# Mutational analysis of a minibinder against a FaeA-like protein

A surface that combines charged, aromatic and small aliphatic side chains poses a mixed chemical problem: a binder must satisfy polar groups that give up their water while also fitting the nonpolar patches between them. The site studied here, on a FaeA-like protein from Yersiniaceae, is such a surface, formed by helices and neighbouring loops.

Target sequence: MEVLSPKKKEIRQLKQRLLYALLTLSPPLTQENELPPQHEWLSTRQLAEYINEGVYRARNLLLEMVANGDAIVSHGSVKNSLRWYPVATEQQRMVAARRKNGARTF

Starting 89-residue binder: NNLDEAELSDEKLIELRDDALEILKHVDDDPEFISDLIFIVNMFSDVLGDMREEFKSVQDLIDALKEVREDFSDKGKKFTDELIKKLKQ

The predicted pose of the binder on its target:
């Protein structure tokens, strides 16, 4: 178990905020459980603004989340811009949707 | 104001990355400054690559440099300030 310095605790909290933003703001899966088109995925700038951080720092955090299996990134872009989408179980998506929508349940 | 929206060119990015690489060749026994220079080289390479769309203006790069600078050593901060000055020229 890793001992978290103040800096590492801050980074973990920023990643948690990024994951929350990804889960709540990303377009939903299609009715056939397919990923939405990549141009509809969140940009680095949108995510940086949500967590109130610089775009370069947000990019580096998001790449670490991809390495850890918490997010996926687009395979490229027309002008070297990356897009991001969460890796989530159905339960995690349902929890995030309830928080955003005021605790609706199915 | 069109002066505040100066376009960031690839040529300028390469020039400034090369400045950092040149210093890296000659710095000795200063692991914190070496780490800062490597960070800067990697940052400029990322901007030339998968972040190019995020860094359209000179001000975009200045803002990012000011942010990352706060974690650098005294020498890293001084070099970053010189980069910012060159970007404003």
């Amino acid at each position: 178990m890793e001992v978290l310095s103040p800096k590492k605790k801050e980074i973990r909290q920023l990643k948690q905020r990024l994951l929350y933003a990804l889960l709540t703001l990303s377009p939903p899966l299609t009715q056939e459980n397919e990923l939405p088109p990549q141009h509809e995925w969140l940009s680095t700038r949108q995510l940086a603004e949500y967590i109130n951080e610089g775009v370069y720092r947000a990019r580096n955090l998001l790449l670490e989340m991809v390495a850890n299996g918490d997010a996926i990134v687009s395979h490229g872009s027309v002008k070297n811009s990356l897009r991001w989408y969460p890796v989530a179980t159905e339960q995690q998506r349902m929890v995030a949707a309830r928080r955003k929508n005021g605790a609706r349940t199915f | 104001n069109n002066l505040d929206e100066a376009e960031l060119s690839d040529e300028k990015l390469i020039e400034l990355r090369d400045d950092a690489l040149e210093i890296l060749k000659h710095v000795d026994d200063d692991p914190e400054f070496i780490s800062d220079l490597i960070f800067i080289v990697n940052m400029f390479s990322d901007v030339l690559g998968d972040m190019r769309e995020e860094f359209k203006s000179v001000q975009d790069l200045i803002d990012a440099l000011k942010e990352v600078r706060e974690d650098f050593s005294d020498k890293g901060k001084k070099f970053t300030d010189e980069l910012i000055k060159k970007l404003k020229q």

All structures and binding outcomes were computational predictions, and none was measured experimentally.

In the starting model, helix 2 of the binder lay against target Tyr56 and Arg59. The following loop ran past target Arg45, Val55 and Asn80 to Leu82, and helix 3 approached target Gly54. Mutations always refer to the binder. Each mutant was made from, and compared with, the best design at that point, termed the working design.

## 1. D46W and D50E

The double mutant D46W/D50E ranked far worse than the starting design and gave no reliable binding pose. Binder Asp46, in helix 2, had hydrogen-bonded to target Tyr56, packed against Tyr56 and Arg59, and formed a salt bridge with Arg59. Asp50, in the loop, had also paired with that arginine and touched target Leu82. Replacing a small acid with a bulky indole may have disrupted this arrangement, but the two mutations could not be separated here.

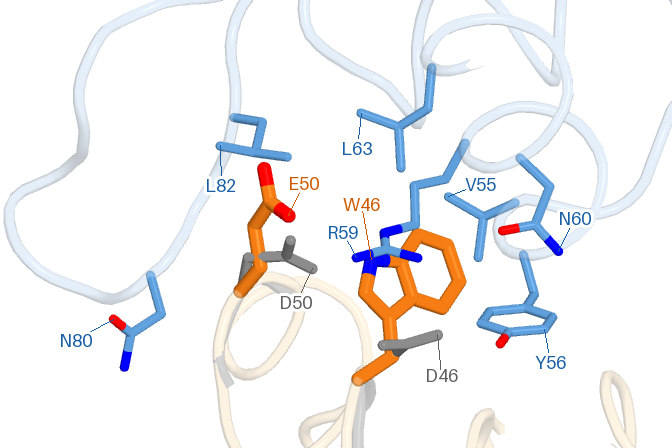
D46W and D50E overlaid on the earlier pose near target Tyr56, Arg59 and Leu82, with old side chains gray, new ones orange and target residues blue. The close-ups each come from a single predicted structure, whose polar contacts are dashed; the description keeps to bonds found in a majority of the models.

## 2. E67D

E67D ranked higher and became the working design. In helix 3, binder Glu67 had hydrogen-bonded to the backbone of target Gly54. Asp67 instead lay against target Arg57, forming a salt bridge and a hydrogen bond from its own backbone. The like-charged target Glu53 remained close, so the gain probably came from the shorter acid finding a positive partner.

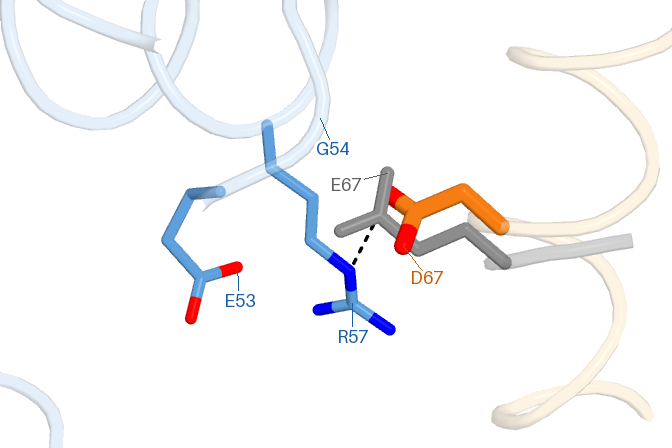
E67D with target Glu53, Gly54 and Arg57.

## 3. D46V

With D46V, the design ranked far lower, and no dependable pose emerged. Valine is close to aspartate in size but can supply neither the hydrogen bond to target Tyr56 nor the salt bridge to Arg59. This suggested that position 46 needed more than a compact side chain.

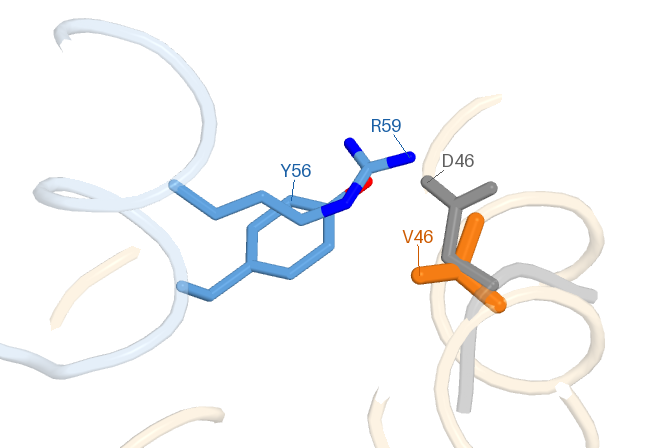
D46V with target Tyr56 and Arg59.

## 4. E54D

E54D left the ranking about the same and was not retained. This loop residue kept its backbone hydrogen bond to target Arg45 but exchanged the salt bridge with that arginine for a hydrogen bond to target Ser81. Binder Glu53 also lost contact with Ser81. The gains and losses may have roughly cancelled.

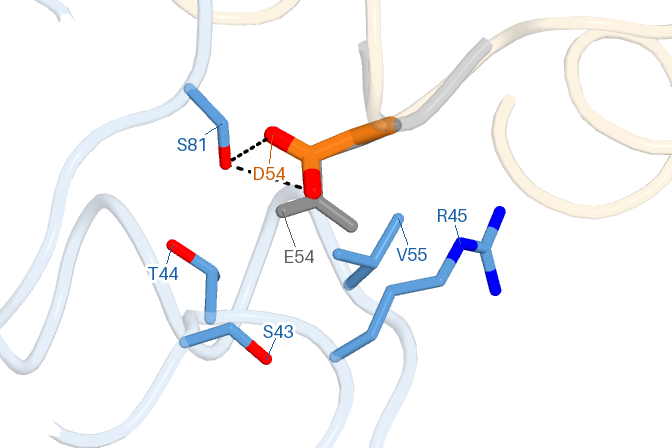
E54D with target Arg45, Val55 and Ser81.

## 5. M51A

The M51A mutant ranked about level with the working design, which was kept. Binder Met51, in the loop, had packed against target Val55, Tyr56 and Arg59, whereas alanine only grazed Arg59 and Asn80. Binder Phe55 also lost its contact with target Val55. The contacts did not explain why removing this packing cost so little.

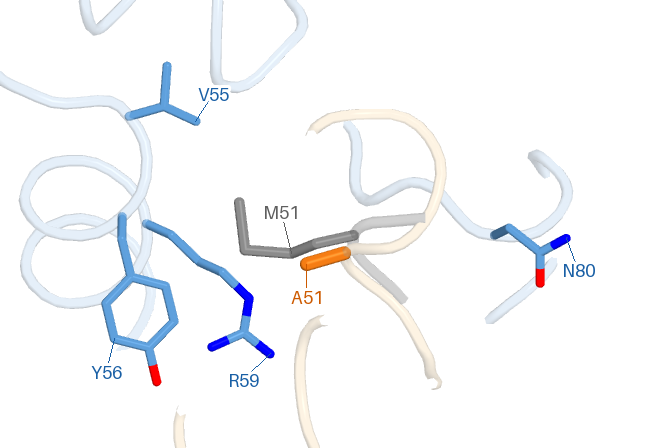
M51A with target Val55, Tyr56, Arg59 and Asn80.

## 6. E53W

E53W ranked lower. Binder Glu53 had rested against target Asn80 and Ser81 and shared a backbone hydrogen bond with Asn80; tryptophan kept only the packing against Asn80. Binder Glu54 gained a hydrogen bond to target Ser81, but the backbone bonds from binder Arg52 to target Asn80 and from binder Asp67 to target Arg57 disappeared. The large ring probably disturbed the alignment of the two loops.

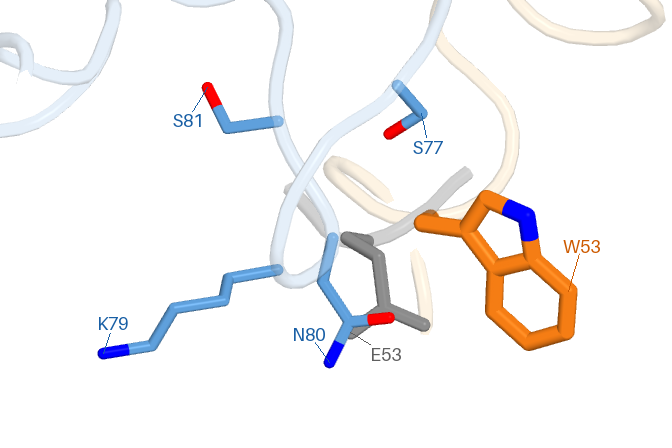
E53W with target Lys79, Asn80 and Ser81.

## 7. G49N

G49N ranked better and was carried forward. At the end of helix 2, binder Gly49 had only brushed target Asn80, and asparagine made no persistent target contact. Binder Glu54 even lost its salt bridge with target Arg45, so the contacts did not account for the improvement. One possibility was that replacing a flexible glycine steadied the entry into the loop.

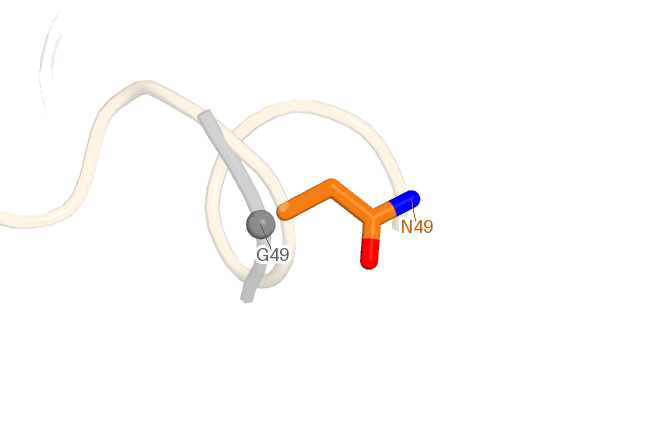
G49N, with no target residue near enough to be drawn.

## 8. L65M

The ranking was essentially unchanged by L65M, and the mutant was set aside. Neither leucine nor methionine at this helix 3 position contacted the target consistently. An exchange between similarly sized hydrophobic residues outside the interface appeared to be tolerated.

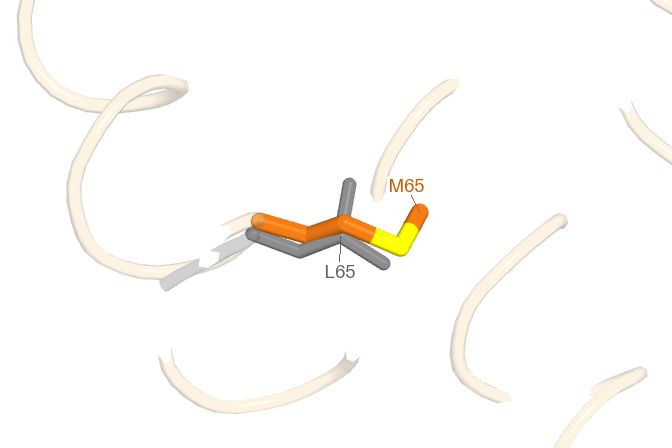
L65M, with no target residue within drawing range.

## 9. M43W

M43W ranked far worse, leaving no credible model of the complex. Binder Met43, in helix 2, had packed against target Tyr56. Methionine can bend around an aromatic ring, whereas the larger, rigid indole may have kept the helix from settling against it.

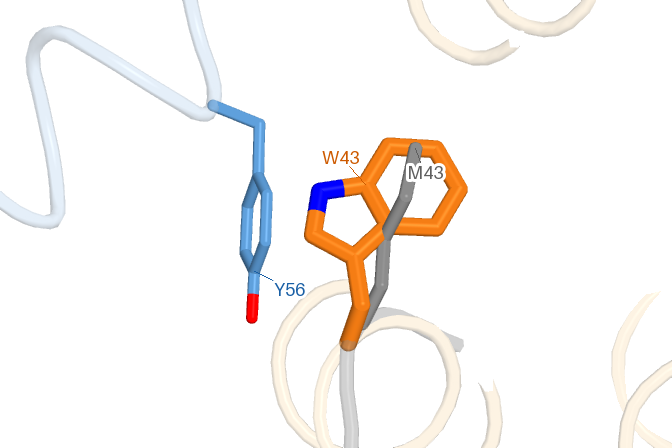
M43W overlaid on the earlier pose beside target Tyr56.

## 10. E54D and L65M

Together, E54D and L65M ranked higher, and both entered the working design. Binder Asp54 kept the backbone hydrogen bond to target Arg45, added a bond to that residue's backbone and packed against it. Met65 remained outside the interface. Binder Asp50 gained a backbone pairing with target Leu82, while binder Glu53 exchanged its backbone bond to target Asn80 for one to Ser81.

L65M alone had been neutral in this background, pointing to a contribution from the closer fit of Asp54. However, E54D had also been neutral before G49N was present, so its benefit may have depended on Asn49, Met65 or both.

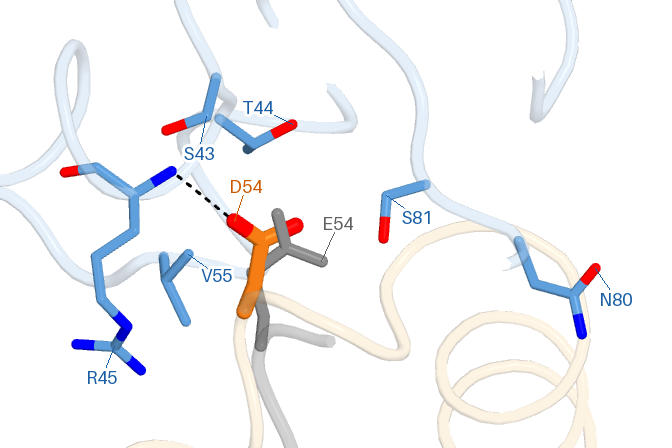
E54D in the double mutant, with target Thr44, Arg45, Val55 and Ser81.

## 11. E5L

E5L ranked about the same and was not adopted. Position 5 lay in a loop near the binder's N-terminus, where neither glutamate nor leucine made a lasting target contact. The lost charge therefore seemed to matter little to the interface.

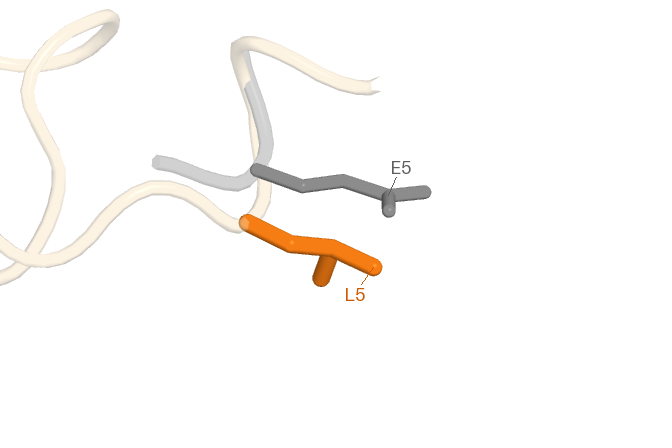
E5L, with no target residue close enough to show.

## 12. D46E and D71I

Combining D46E with D71I gave a design that ranked far lower. Binder Glu46 preserved the hydrogen bond to target Tyr56 and the salt bridge to Arg59, but no longer packed against the tyrosine. In helix 3, Ile71 lost the salt bridge that Asp71 had made with target Arg57. The binder loop also rearranged: Met51 lost its backbone bond to target Asn80, Glu53 shifted from target Ser81 to Asn80, and Asp54 gained contact with target Val55. Either the longer acid or the lost charge could have been responsible.

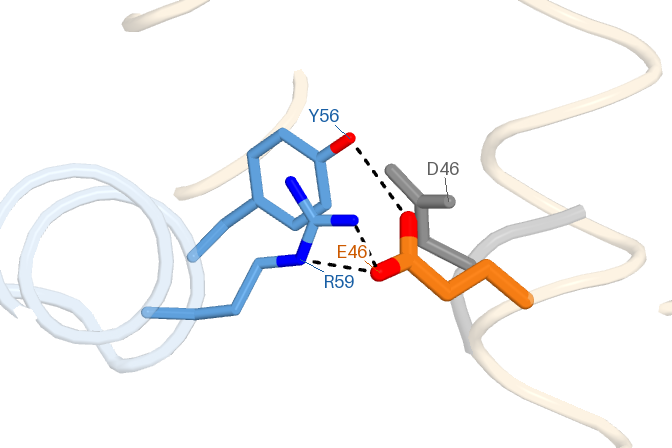
D46E in the double mutant, with target Tyr56 and Arg59.

## 13. D46G

D46G ranked far worse and yielded no trustworthy pose. Glycine removed the side chain that had engaged target Tyr56 and Arg59, and may also have loosened helix 2. Since large, small and absent side chains without a charge had all fared poorly, the aspartate's polar contacts were probably central to the modelled complex.

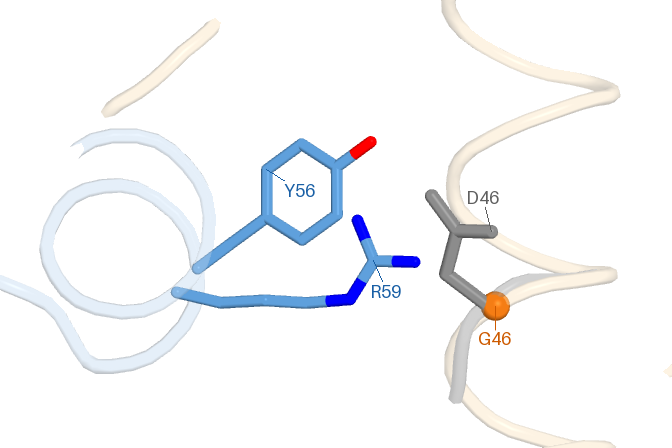
D46G with target Tyr56 and Arg59.

## 14. D54W

The design ranked far lower with D54W, and its placement on the target became uncertain. Binder Asp54 had fitted closely against target Arg45, hydrogen-bonding through both backbone and side chain. Tryptophan cannot reproduce the carboxylate's bonding and was probably too large for this space.

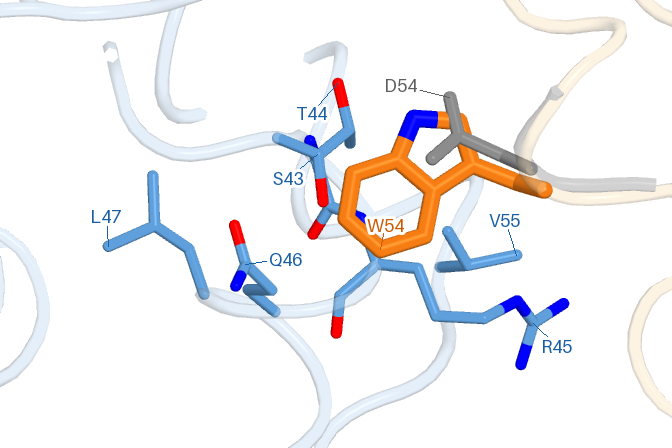
D54W overlaid on the earlier pose near target Ser43, Thr44, Arg45 and Val55.

## 15. E5L and I23S

The pair E5L/I23S ranked on a par with the working design and was not kept. Neither the N-terminal position nor position 23, in helix 1, engaged the target before or after. Serine in place of isoleucine could affect the binder's own stability, but no such cost was evident in the ranking.

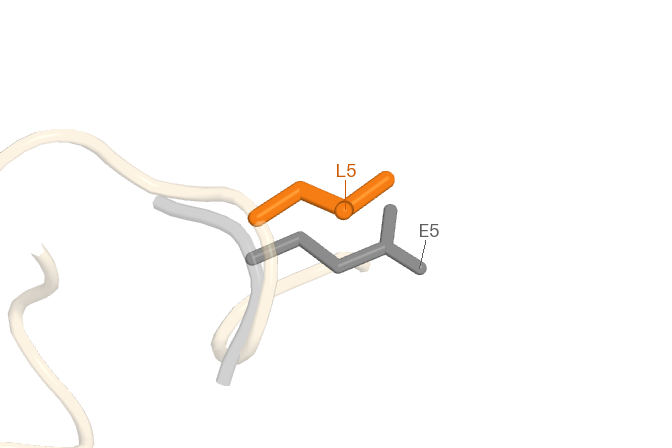
E5L in the E5L/I23S mutant, with no target residue near enough to be drawn.

## 16. E5L and I40L

E5L with I40L made no appreciable difference to the ranking, so the working design stood. Although position 40 belonged to helix 2, neither isoleucine nor its isomer leucine made regular target contact there. Position 5 likewise stayed clear of the interface.

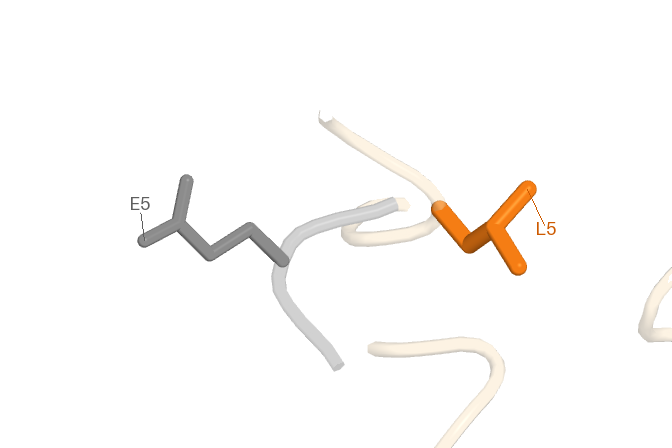
E5L in the E5L/I40L mutant, with the old binder overlaid on the new pose and no target residue within drawing range.

## 17. R52H and D71E

The R52H/D71E mutant ranked far worse. Binder His52 kept the backbone pairing with target Asn80 and added packing there, while Glu71 kept the salt bridge to target Arg57 and gained one to Lys7. Elsewhere, hydrogen bonds were lost from binder Asp50 to target Leu82, binder Glu53 to target Ser81, and binder Asp54 to the target Arg45 backbone. Binder Glu53 moved onto target Asn80, and Asp54 touched target Val55. The shifted loop may have outweighed the new contacts, although neither mutation was tested alone.

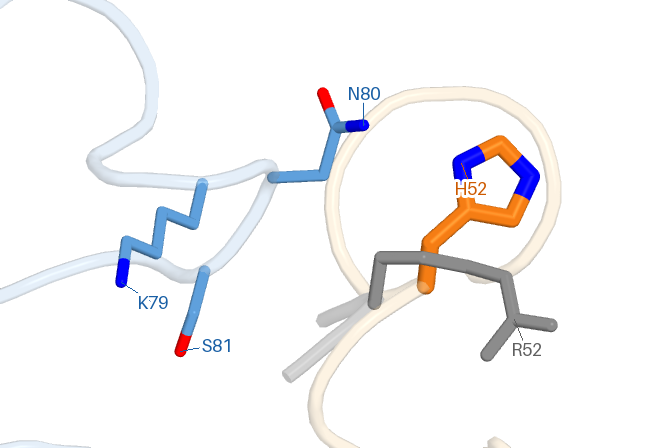
R52H in the double mutant, with target Lys79, Asn80 and Ser81.

## 18. D50E

On its own, D50E ranked lower. Glutamate retained the salt bridge with target Arg59 and the packing against Leu82, but lost the backbone pairings with Asn80 and Leu82. Binder Met51 lost its contacts with target Val55 and Asn80, and binder Glu53 its bond to target Ser81. The extra methylene probably preserved the charge pair at the expense of backbone alignment.

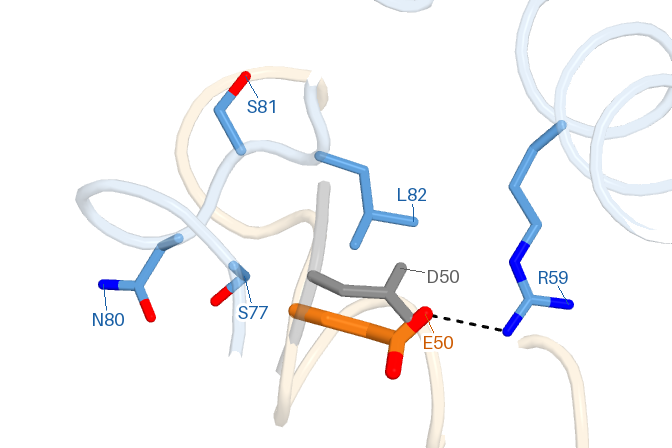
D50E with target Arg59, Asn80, Ser81 and Leu82.

## 19. M51S

M51S ranked worse. Serine only skimmed target Arg59 and Asn80, giving up methionine's packing against Val55, Tyr56 and Arg59 and its backbone bond to Asn80. Binder Asp54 slipped from target Arg45 toward Val55, binder Glu53 bonded to target Asn80 instead of Ser81, and binder Asp71 gained a salt bridge to target Lys7. Because alanine had been tolerated earlier, lost bulk was an incomplete explanation; serine's polarity or the altered loop of this later background may have mattered.

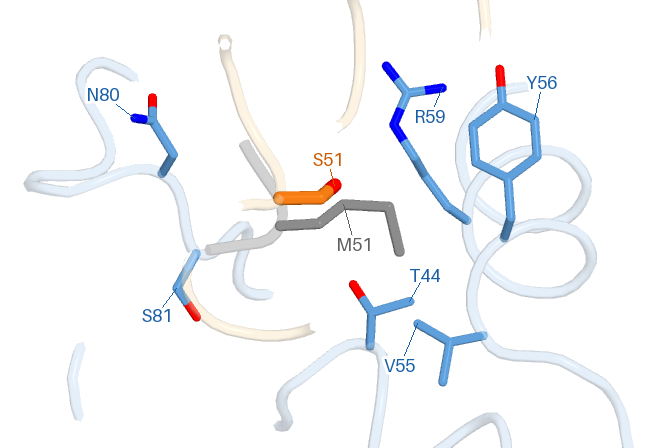
M51S with target Val55, Tyr56, Arg59 and Asn80.

## The best design and the requirements of the site

The best design was mutant 10, carrying G49N, E54D, L65M and E67D. It ranked far higher than the starting design, and its interface was predicted with confidence.

Final binder sequence: NNLDEAELSDEKLIELRDDALEILKHVDDDPEFISDLIFIVNMFSDVLNDMREDFKSVQDLIDAMKDVREDFSDKGKKFTDELIKKLKQ

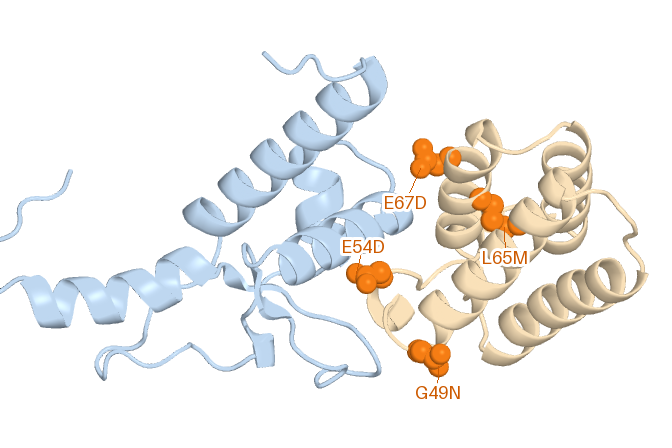
The final complex, with the target pale blue, the binder pale orange and side chains that differ from the start as orange spheres.

The predictions favored short acids facing the target's arginines. Binder Asp46 engaged target Tyr56 and Arg59, and every mutant that replaced it ranked far lower. Binder Asp50 shared Arg59, Asp54 and Asp60 met target Arg45, and Asp67 and Asp71 paired with target Arg57. Aspartate outranked glutamate at positions 50 and 67, and at 54 in the presence of Asn49 and Met65.

Nonpolar packing complemented these charges: binder Phe39, Met43, Met51 and Val68 surrounded target Tyr56, while Met51 and Phe55 covered target Val55. Binder residues 50 to 53 followed target Asn80 to Leu82 through backbone hydrogen bonds, with binder Glu53 also pairing with target Arg83. Asparagine was preferred to glycine at position 49, just before this stretch.

The models argued against tryptophan at binder positions 43, 53 and 54, an uncharged residue at 46, and serine at 51, while the changes tried at 5, 23 and 40 offered nothing. Overall, they favored compact acids, a snug nonpolar cover for the target's tyrosine, and a loop that kept its backbone aligned with the target.